# Refining a minibinder against replication protein A 14 kDa subunit B

The target was replication protein A 14 kDa subunit B from Pentapetalae, the small subunit of a complex that binds single-stranded DNA.

Target sequence: MNPAVFVNAELLRSYVGSRVRALIQVVRIEGETIIGNSTDESQLVVKGIPTFPLTKFVEVIGLADSDTSIQADMWTNLGDTADTYTYNQLCQIVNGEYKILFV

Starting minibinder: SPYPVLSMDEIEALYEKGLKKLEKNESGDSEEEVKKPRKILSVLYQLLKMAEKSGNDDLYEQVDRAFQLIIEIIKN

Modelled complex:
């Protein structure tokens, strides 16, 4: 399995063209897009709406198709609470200064 | 992947062993070299608990694999 890269909103621009995963808090739905808060508290846009209702927190997997948007192909409801702080720490670990711990 | 997906009970056992190994290394190594692996192990452990609780099997499998890799690094 090719794992998706864990990202928050700040990191997304570094992975345009790659498969990413992100935890978002749904703020609103506008047409076929979801406006959400990432785990770093910045907003990002998720393109695509699943056939089932979303909970407050959702994890999405898809293509990073711009600096601020993900074209999602997988949505997983996480419920009305989620450990966003820990998720953001993982995003930073995998993509940042701690890369030697993943060699 | 050569690593089978572990149950949460197995993860907890490895977590405890990993923490004990890091305690031994801490007494012999610099504080900085031990604190980063402990933090990362803790982050992965907490995410595994969240993934199990929410039934997010995809997240669990990806984090489980990373957790086992970190455990191997600590062991070696």
């Amino acid at each position: 399995m090719n794992p998706a890269v864990f990202v928050n909103a700040e990191l997304l621009r570094s992975y345009v063209g790659s498969r990413v995963r992100a935890l978002i808090q749904v703020v609103r739905i506008e047409g076929e897009t979801i406006i959400g808060n990432s785990t770093d508290e910045s907003q990002l846009v998720v393109k695509g709406i699943p056939t089932f209702p979303l909970t407050k927190f959702v994890e999405v997997i898809g293509l990073a198709d711009s600096d601020t948007s993900i074209q999602a192909d997988m949505w997983t409801n996480l419920g009305d609470t989620a450990d966003t702080y820990t998720y953001n720490q993982l995003c930073q670990i995998v993509n940042g200064e701690y890369k030697i711990l993943f060699v | 992947s050569p690593y089978p997906v572990l149950s949460m009970d197995e993860i907890e056992a490895l977590y405890e062993k990993g923490l004990k190994k890091l305690e031994k290394n801490e007494s012999g190594d610099s504080e900085e070299e031990v604190k980063k692996p402990r933090k990362i192990l803790s982050v992965l452990y907490q995410l595994l608990k969240m993934a199990e609780k929410s039934g997010n099997d995809d997240l669990y499998e990806q984090v489980d694999r990373a957790f086992q890799l970190i455990i191997e690094i600590i062991k070696n």

The site on the target combined a largely hydrophobic helical surface, running from Thr86 to Phe102, with strands bearing Arg21, Glu59 and Leu78 and a loop bearing Phe6. The binder covered it with helix 2, helix 3 and their connecting loop.

All structures and binding effects described here were computed, not measured. Each trial made substitutions in the best binder so far, called the reference, and was compared with it.

## Trial 1

Leu47→Phe + Asp58→Glu was predicted to impair binding severely. In the reference, Leu47 on helix 2 lay against target Thr86, Tyr87 and Leu90, while Asp58 on helix 3 formed a salt bridge with target Arg21. The variant could not be placed reliably, so crowding by the ring was only a possible cause.

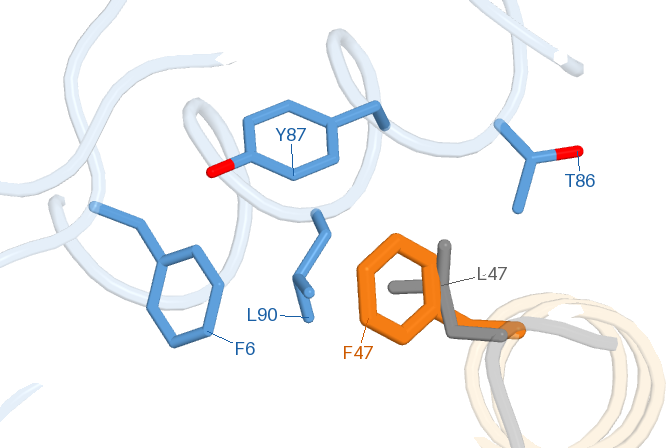
Leu47→Phe, with the old side chain in gray, the new one in orange, and target Phe6, Thr86, Tyr87 and Leu90 in blue. Each close-up shows one of several predicted models, with close polar atoms joined by dashes; the text follows the consensus of the predictions, so the two can differ.

## Trial 2

Ile40→Trp + Arg65→Glu gave much lower predicted affinity. Ile40 on helix 2 had touched target Ile93 and Tyr98, whereas Arg65 had no lasting partner. No dependable complex emerged. The indole may have been too large, although the charge reversal could also have mattered.

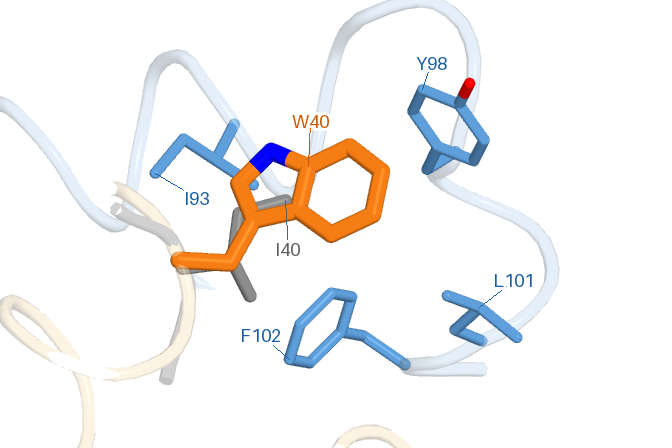
Ile40→Trp beside target Ile93, Tyr98, Leu101 and Phe102.

## Trial 3

For Asp58→Leu + Gln62→Leu, the predicted effect was strongly negative. Both original residues had made polar contacts with target Arg21, and Gln62 had also hydrogen-bonded to the backbone of target Ala4. Leucine side chains can form none of these bonds, which may explain why the binder's placement became uncertain.

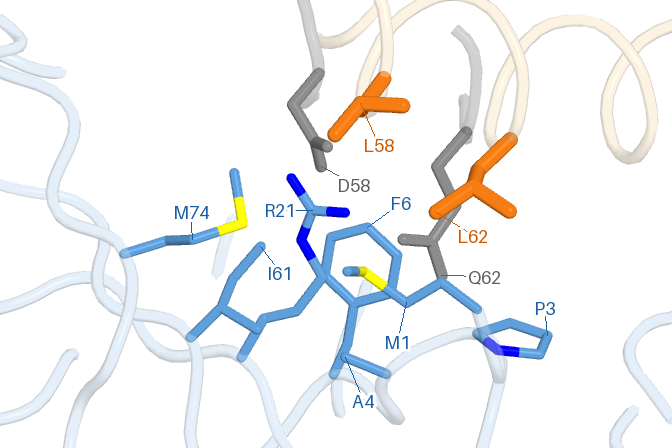
Asp58→Leu + Gln62→Leu near target Pro3, Ala4, Phe6, Arg21 and Met74.

## Trial 4

Leu69→Lys was predicted to improve binding and was carried forward. Leu69 on helix 3 had made no consistent target contact. Lysine rested against target Leu101 and hydrogen-bonded to the backbones of Leu101 and Val103, while binder Ile70 also gained contact with Leu101. The long, amine-tipped side chain appeared to fasten helix 3 to the target's C-terminal end.

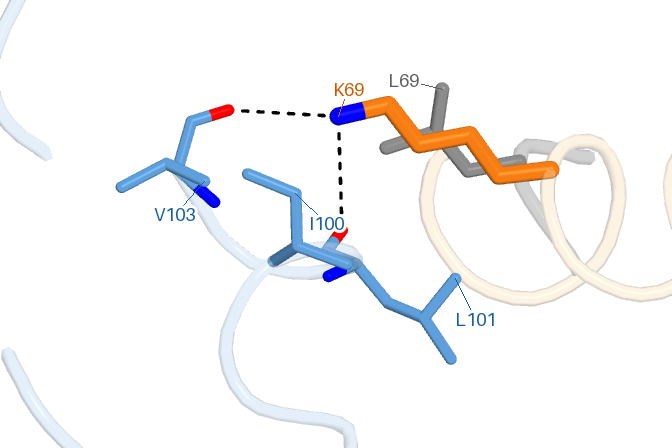
Leu69→Lys with target Ile100, Leu101 and Val103.

## Trial 5

With Lys36→Tyr + Ile70→Arg, predicted affinity was far lower. Lys36 on helix 2 had formed a salt bridge with target Glu97, and Ile70 had nestled against target Tyr98 and Leu101. A charge on that hydrophobic patch could have been costly, but there was no trustworthy model of the complex to confirm it.

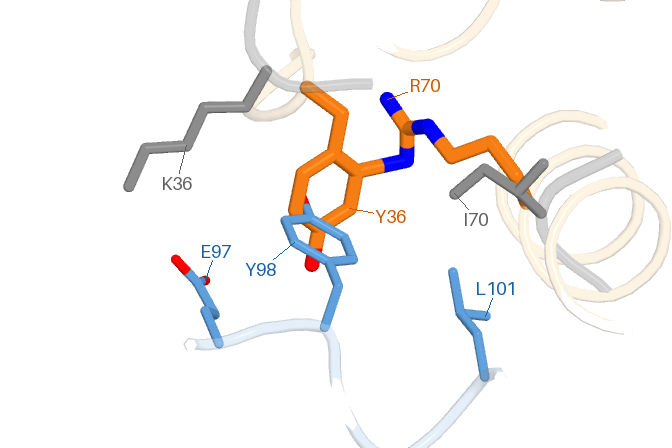
Lys36→Tyr + Ile70→Arg, overlaid on the reference pose, near target Glu97, Tyr98 and Leu101.

## Trial 6

Leu59→Trp + Ala66→Phe had a large negative predicted effect. On helix 3, Trp59 kept leucine's contacts with target Phe6 and Arg21 and added Glu59 and Tyr87. Phe66 kept target Phe102 but traded Leu101 for Phe6 and Val94. Binder Ile73 gained a contact, yet Leu44, Ser54 and Ile70 lost theirs with target Phe102, Leu78 and Leu101, respectively, suggesting that the rings displaced the surrounding packing.

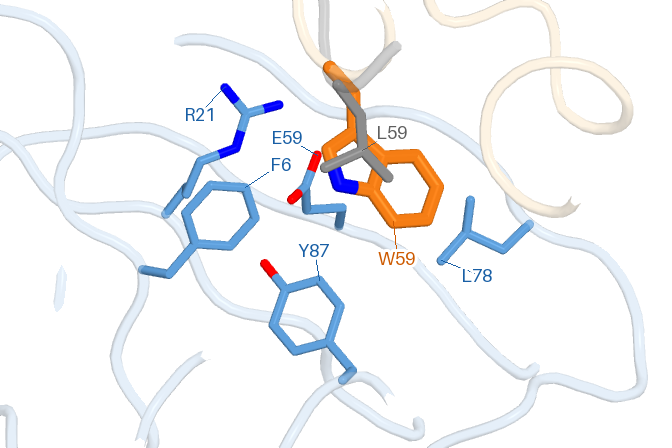
Leu59→Trp among target Phe6, Arg21, Glu59, Leu78 and Tyr87.

## Trial 7

Gln46→Lys + Asn56→His raised predicted affinity and became the reference. On helix 2, Lys46 settled against target Thr86, which glutamine had only grazed. In the loop, His56 preserved asparagine's hydrogen bond to target Glu59 and contact with Thr76, and added packing against Glu59 and Leu78. Either gain may have outweighed the loss of binder Gln62's bond to target Ala4.

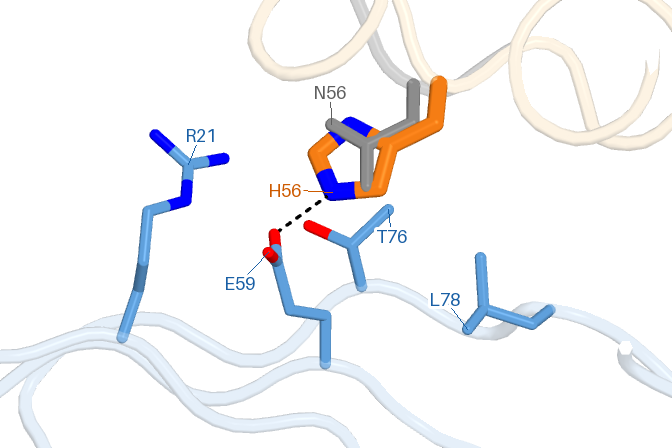
Asn56→His with target Arg21, Glu59, Thr76 and Leu78.

## Trial 8

Leu47→Phe + Asp58→Ser was predicted to impair binding greatly. Phe47 reached target Phe6 but left Thr86, and binder Val43, Met50 and Ser54 all lost contacts, as though helix 2 had been pushed aside. Ser58 gave up the salt bridge and scarcely reached target Arg21. As in trial 1, both positions changed, so their effects could not be separated.

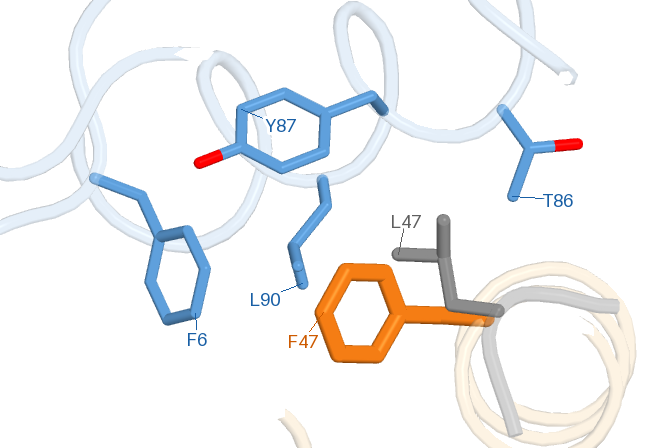
Leu47→Phe facing target Phe6, Thr86, Tyr87 and Leu90.

## Trial 9

Ile40→Ala + Ala66→Val lowered predicted affinity. Ala40 still touched target Ile93 and Tyr98, though it offered less hydrophobic surface. Val66 kept target Phe102 but lost Leu101, and binder Leu44 parted from Phe102. Contacts gained by binder Gln62 and Ile73 apparently did not compensate.

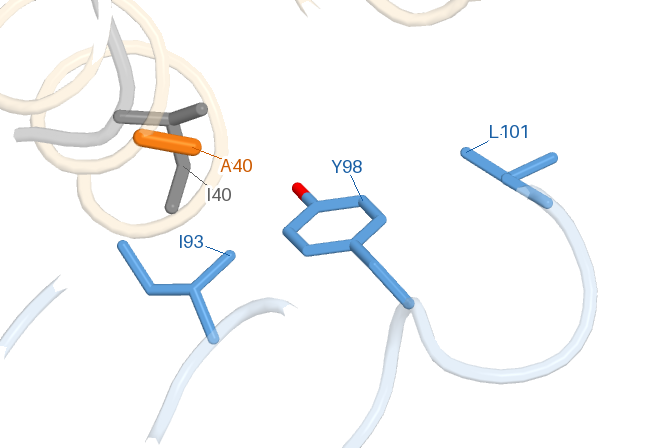
Ile40→Ala near target Ile93, Tyr98 and Leu101.

## Trial 10

For Ile40→Val + Gln62→Thr, the predicted effect was positive, and both substitutions were kept. The smaller Val40 retained target Ile93 and Tyr98. Gln62 had by then only brushed target Pro3 and Arg21, whereas Thr62 sat against Phe6. A compact side chain meeting that ring plausibly helped, although neither substitution was tested alone.

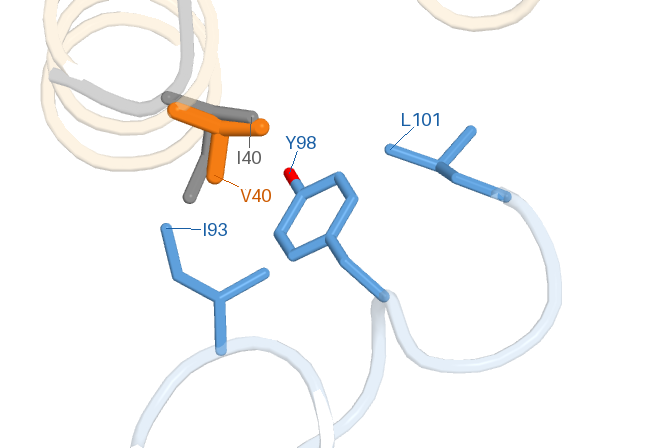
Ile40→Val beside target Ile93, Tyr98 and Leu101.

## Trial 11

Ser54→Ala left predicted affinity essentially unchanged, and the reference stood. Both side chains touched target Leu78 from the end of helix 2, so the serine hydroxyl seemed to contribute little.

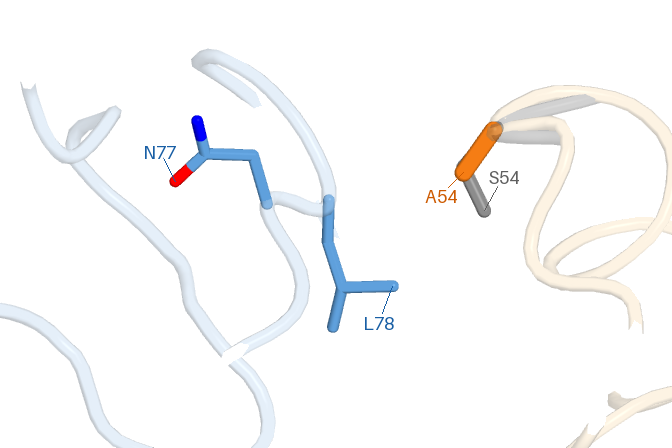
Ser54→Ala next to target Asn77 and Leu78.

## Trial 12

Pro37→Lys + Leu47→Ile was predicted to improve binding, giving a new reference. Position 37 stayed at the fringe of target Tyr98, and Ile47 met the same target residues as leucine: Thr86, Tyr87 and Leu90. The contacts did not explain the gain. Removing proline may have steadied helix 2, or isoleucine may have fitted more closely.

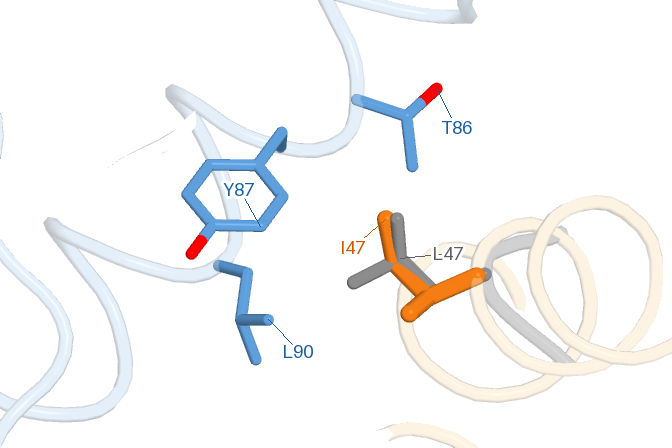
Leu47→Ile against target Thr86, Tyr87 and Leu90.

## Trial 13

After Val40→Phe + Asp58→Trp, predicted affinity was much lower. Phe40 added target Leu101 and Phe102 to valine's contacts, but Trp58 abandoned the salt bridge to target Arg21 without finding another partner. Binder Lys69 also lost its bond to target Val103. Extra hydrophobic contact apparently could not offset these polar losses.

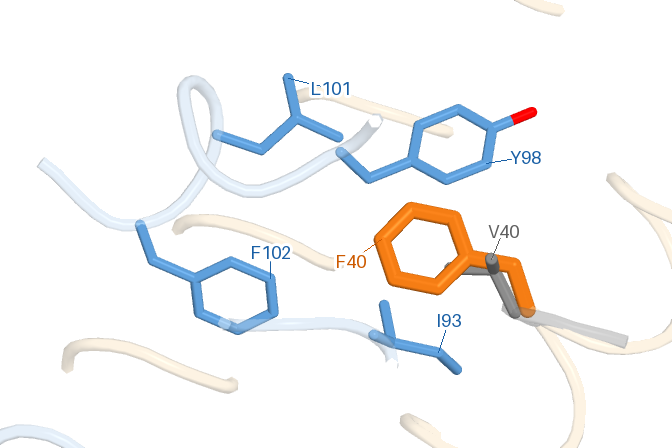
Val40→Phe among target Ile93, Tyr98, Leu101 and Phe102.

## Trial 14

Lys46→Arg + Ile70→Met had a neutral predicted effect and was not adopted. Arg46 still leaned on target Thr86, and Met70 on target Tyr98 and Leu101. Each substitution preserved the side chain's character, which probably explained the tolerance.

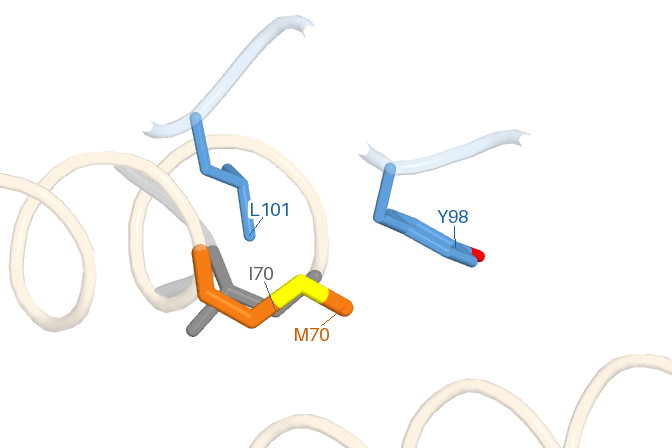
Ile70→Met with target Tyr98 and Leu101.

## Trial 15

Lys36→Tyr + Asp58→Gln made little difference to predicted binding, so the reference remained. Tyr36 exchanged the salt bridge with target Glu97 for packing against Tyr98, and Gln58 held target Arg21 through a hydrogen bond in place of a salt bridge. The tolerance of Tyr36 here pointed to Arg70 as the likelier problem in trial 5.

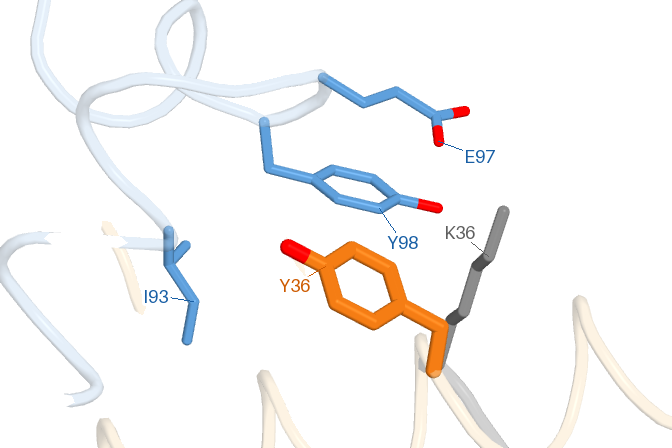
Lys36→Tyr near target Ile93, Glu97 and Tyr98.

## Trial 16

Val43→His was predicted neither to improve nor to impair binding, and valine was retained. From helix 2, histidine kept target Thr86, Gln89 and Ile93 but lost Leu90. The position seemed able to accommodate a larger, more polar residue.

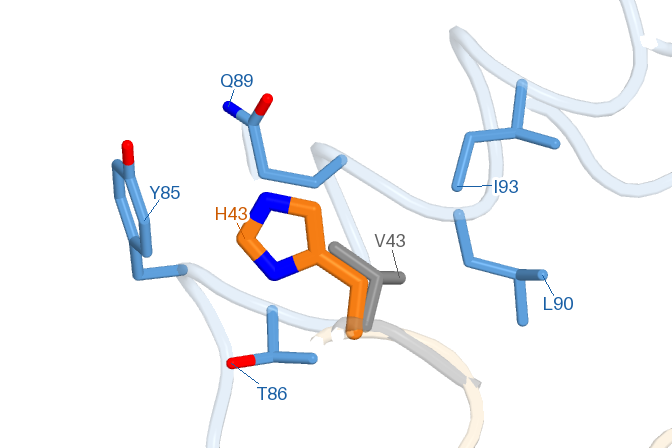
Val43→His beside target Thr86, Gln89, Leu90 and Ile93.

## Trial 17

With Lys36→Asp + Val43→Asn, predicted affinity was about the same, and neither was kept. Asp36 replaced the salt bridge with a like charge near target Glu97. Asn43 still touched target Leu90 and Ile93, lost Gln89, and hydrogen-bonded to the backbone of Thr86. Either that bond offset the repulsion or the charge at position 36 mattered little.

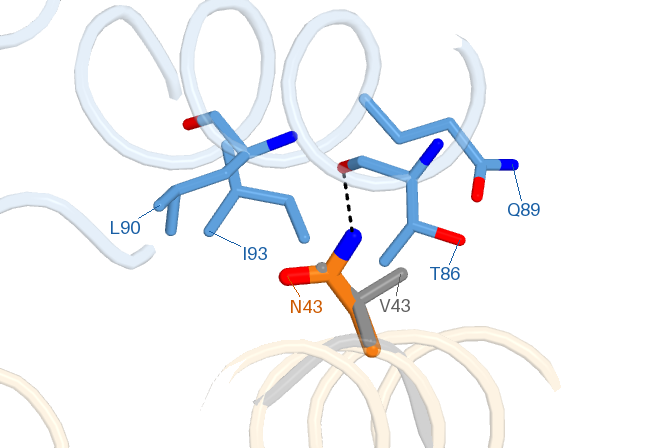
Val43→Asn with target Thr86, Gln89, Leu90 and Ile93.

## Trial 18

Val43→Thr + His56→Asp had no appreciable predicted effect, leaving the reference in place. Thr43 kept valine's contacts except target Thr86. Asp56 stayed against target Thr76 and Leu78 but put a negative charge near Glu59, where histidine had hydrogen-bonded. The contacts did not reveal why this cost so little.

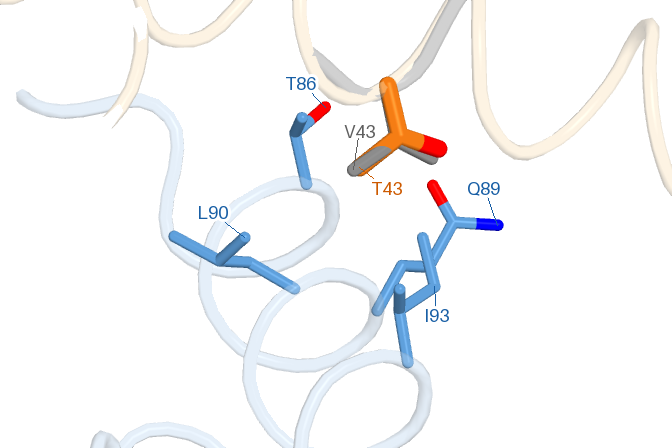
Val43→Thr facing target Thr86, Gln89, Leu90 and Ile93.

## The resulting design

The best design was the reference set in trial 12, carrying Pro37→Lys + Ile40→Val + Gln46→Lys + Leu47→Ile + Asn56→His + Gln62→Thr + Leu69→Lys. Its predicted affinity was far higher than that of the starting design, and its interface was modelled with confidence.

Final sequence: SPYPVLSMDEIEALYEKGLKKLEKNESGDSEEEVKKKRKVLSVLYKILKMAEKSGHDDLYETVDRAFQKIIEIIKN

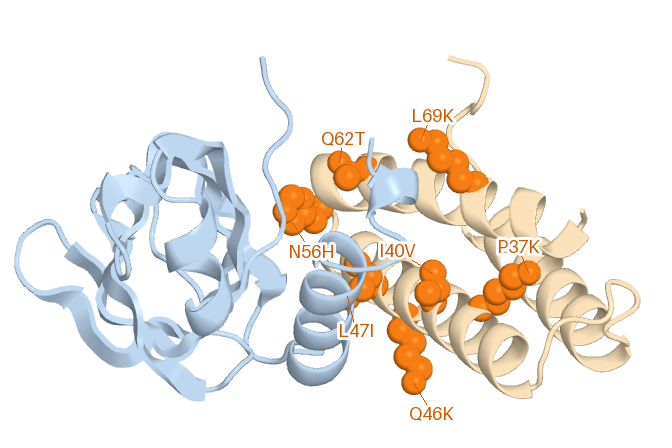
The final complex, with the target in pale blue, the binder in pale orange and side chains that differ from the start as orange spheres.

## What this target wants from a binder

The predictions favored modestly sized aliphatic residues against the target's helical surface: binder Val40 on Ile93 and Tyr98, binder Ile47 on Thr86, Tyr87 and Leu90, and isoleucine or methionine at binder position 70 on Tyr98 and Leu101. On helix 3, Ala66 met target Leu101 and Phe102, while Leu59 and Thr62 covered target Phe6.

Around that core, they favored polar partners. Binder Lys69, bonding to the target's C-terminal backbone, was the only substitution to give a predicted gain on its own. Aspartate or glutamine at binder position 58 engaged target Arg21. Binder Lys46 and His56 were favored as a pair, though both positions accepted alternatives, as did 36, 43 and 54.

The predictions argued against aromatic bulk at binder positions 40, 47, 59 and 66, arginine at 70, and residues at 58 unable to bond with target Arg21. Alanine at 40 with valine at 66 was also disfavored. All these warnings came from paired substitutions, so the blame on any single residue remained an inference.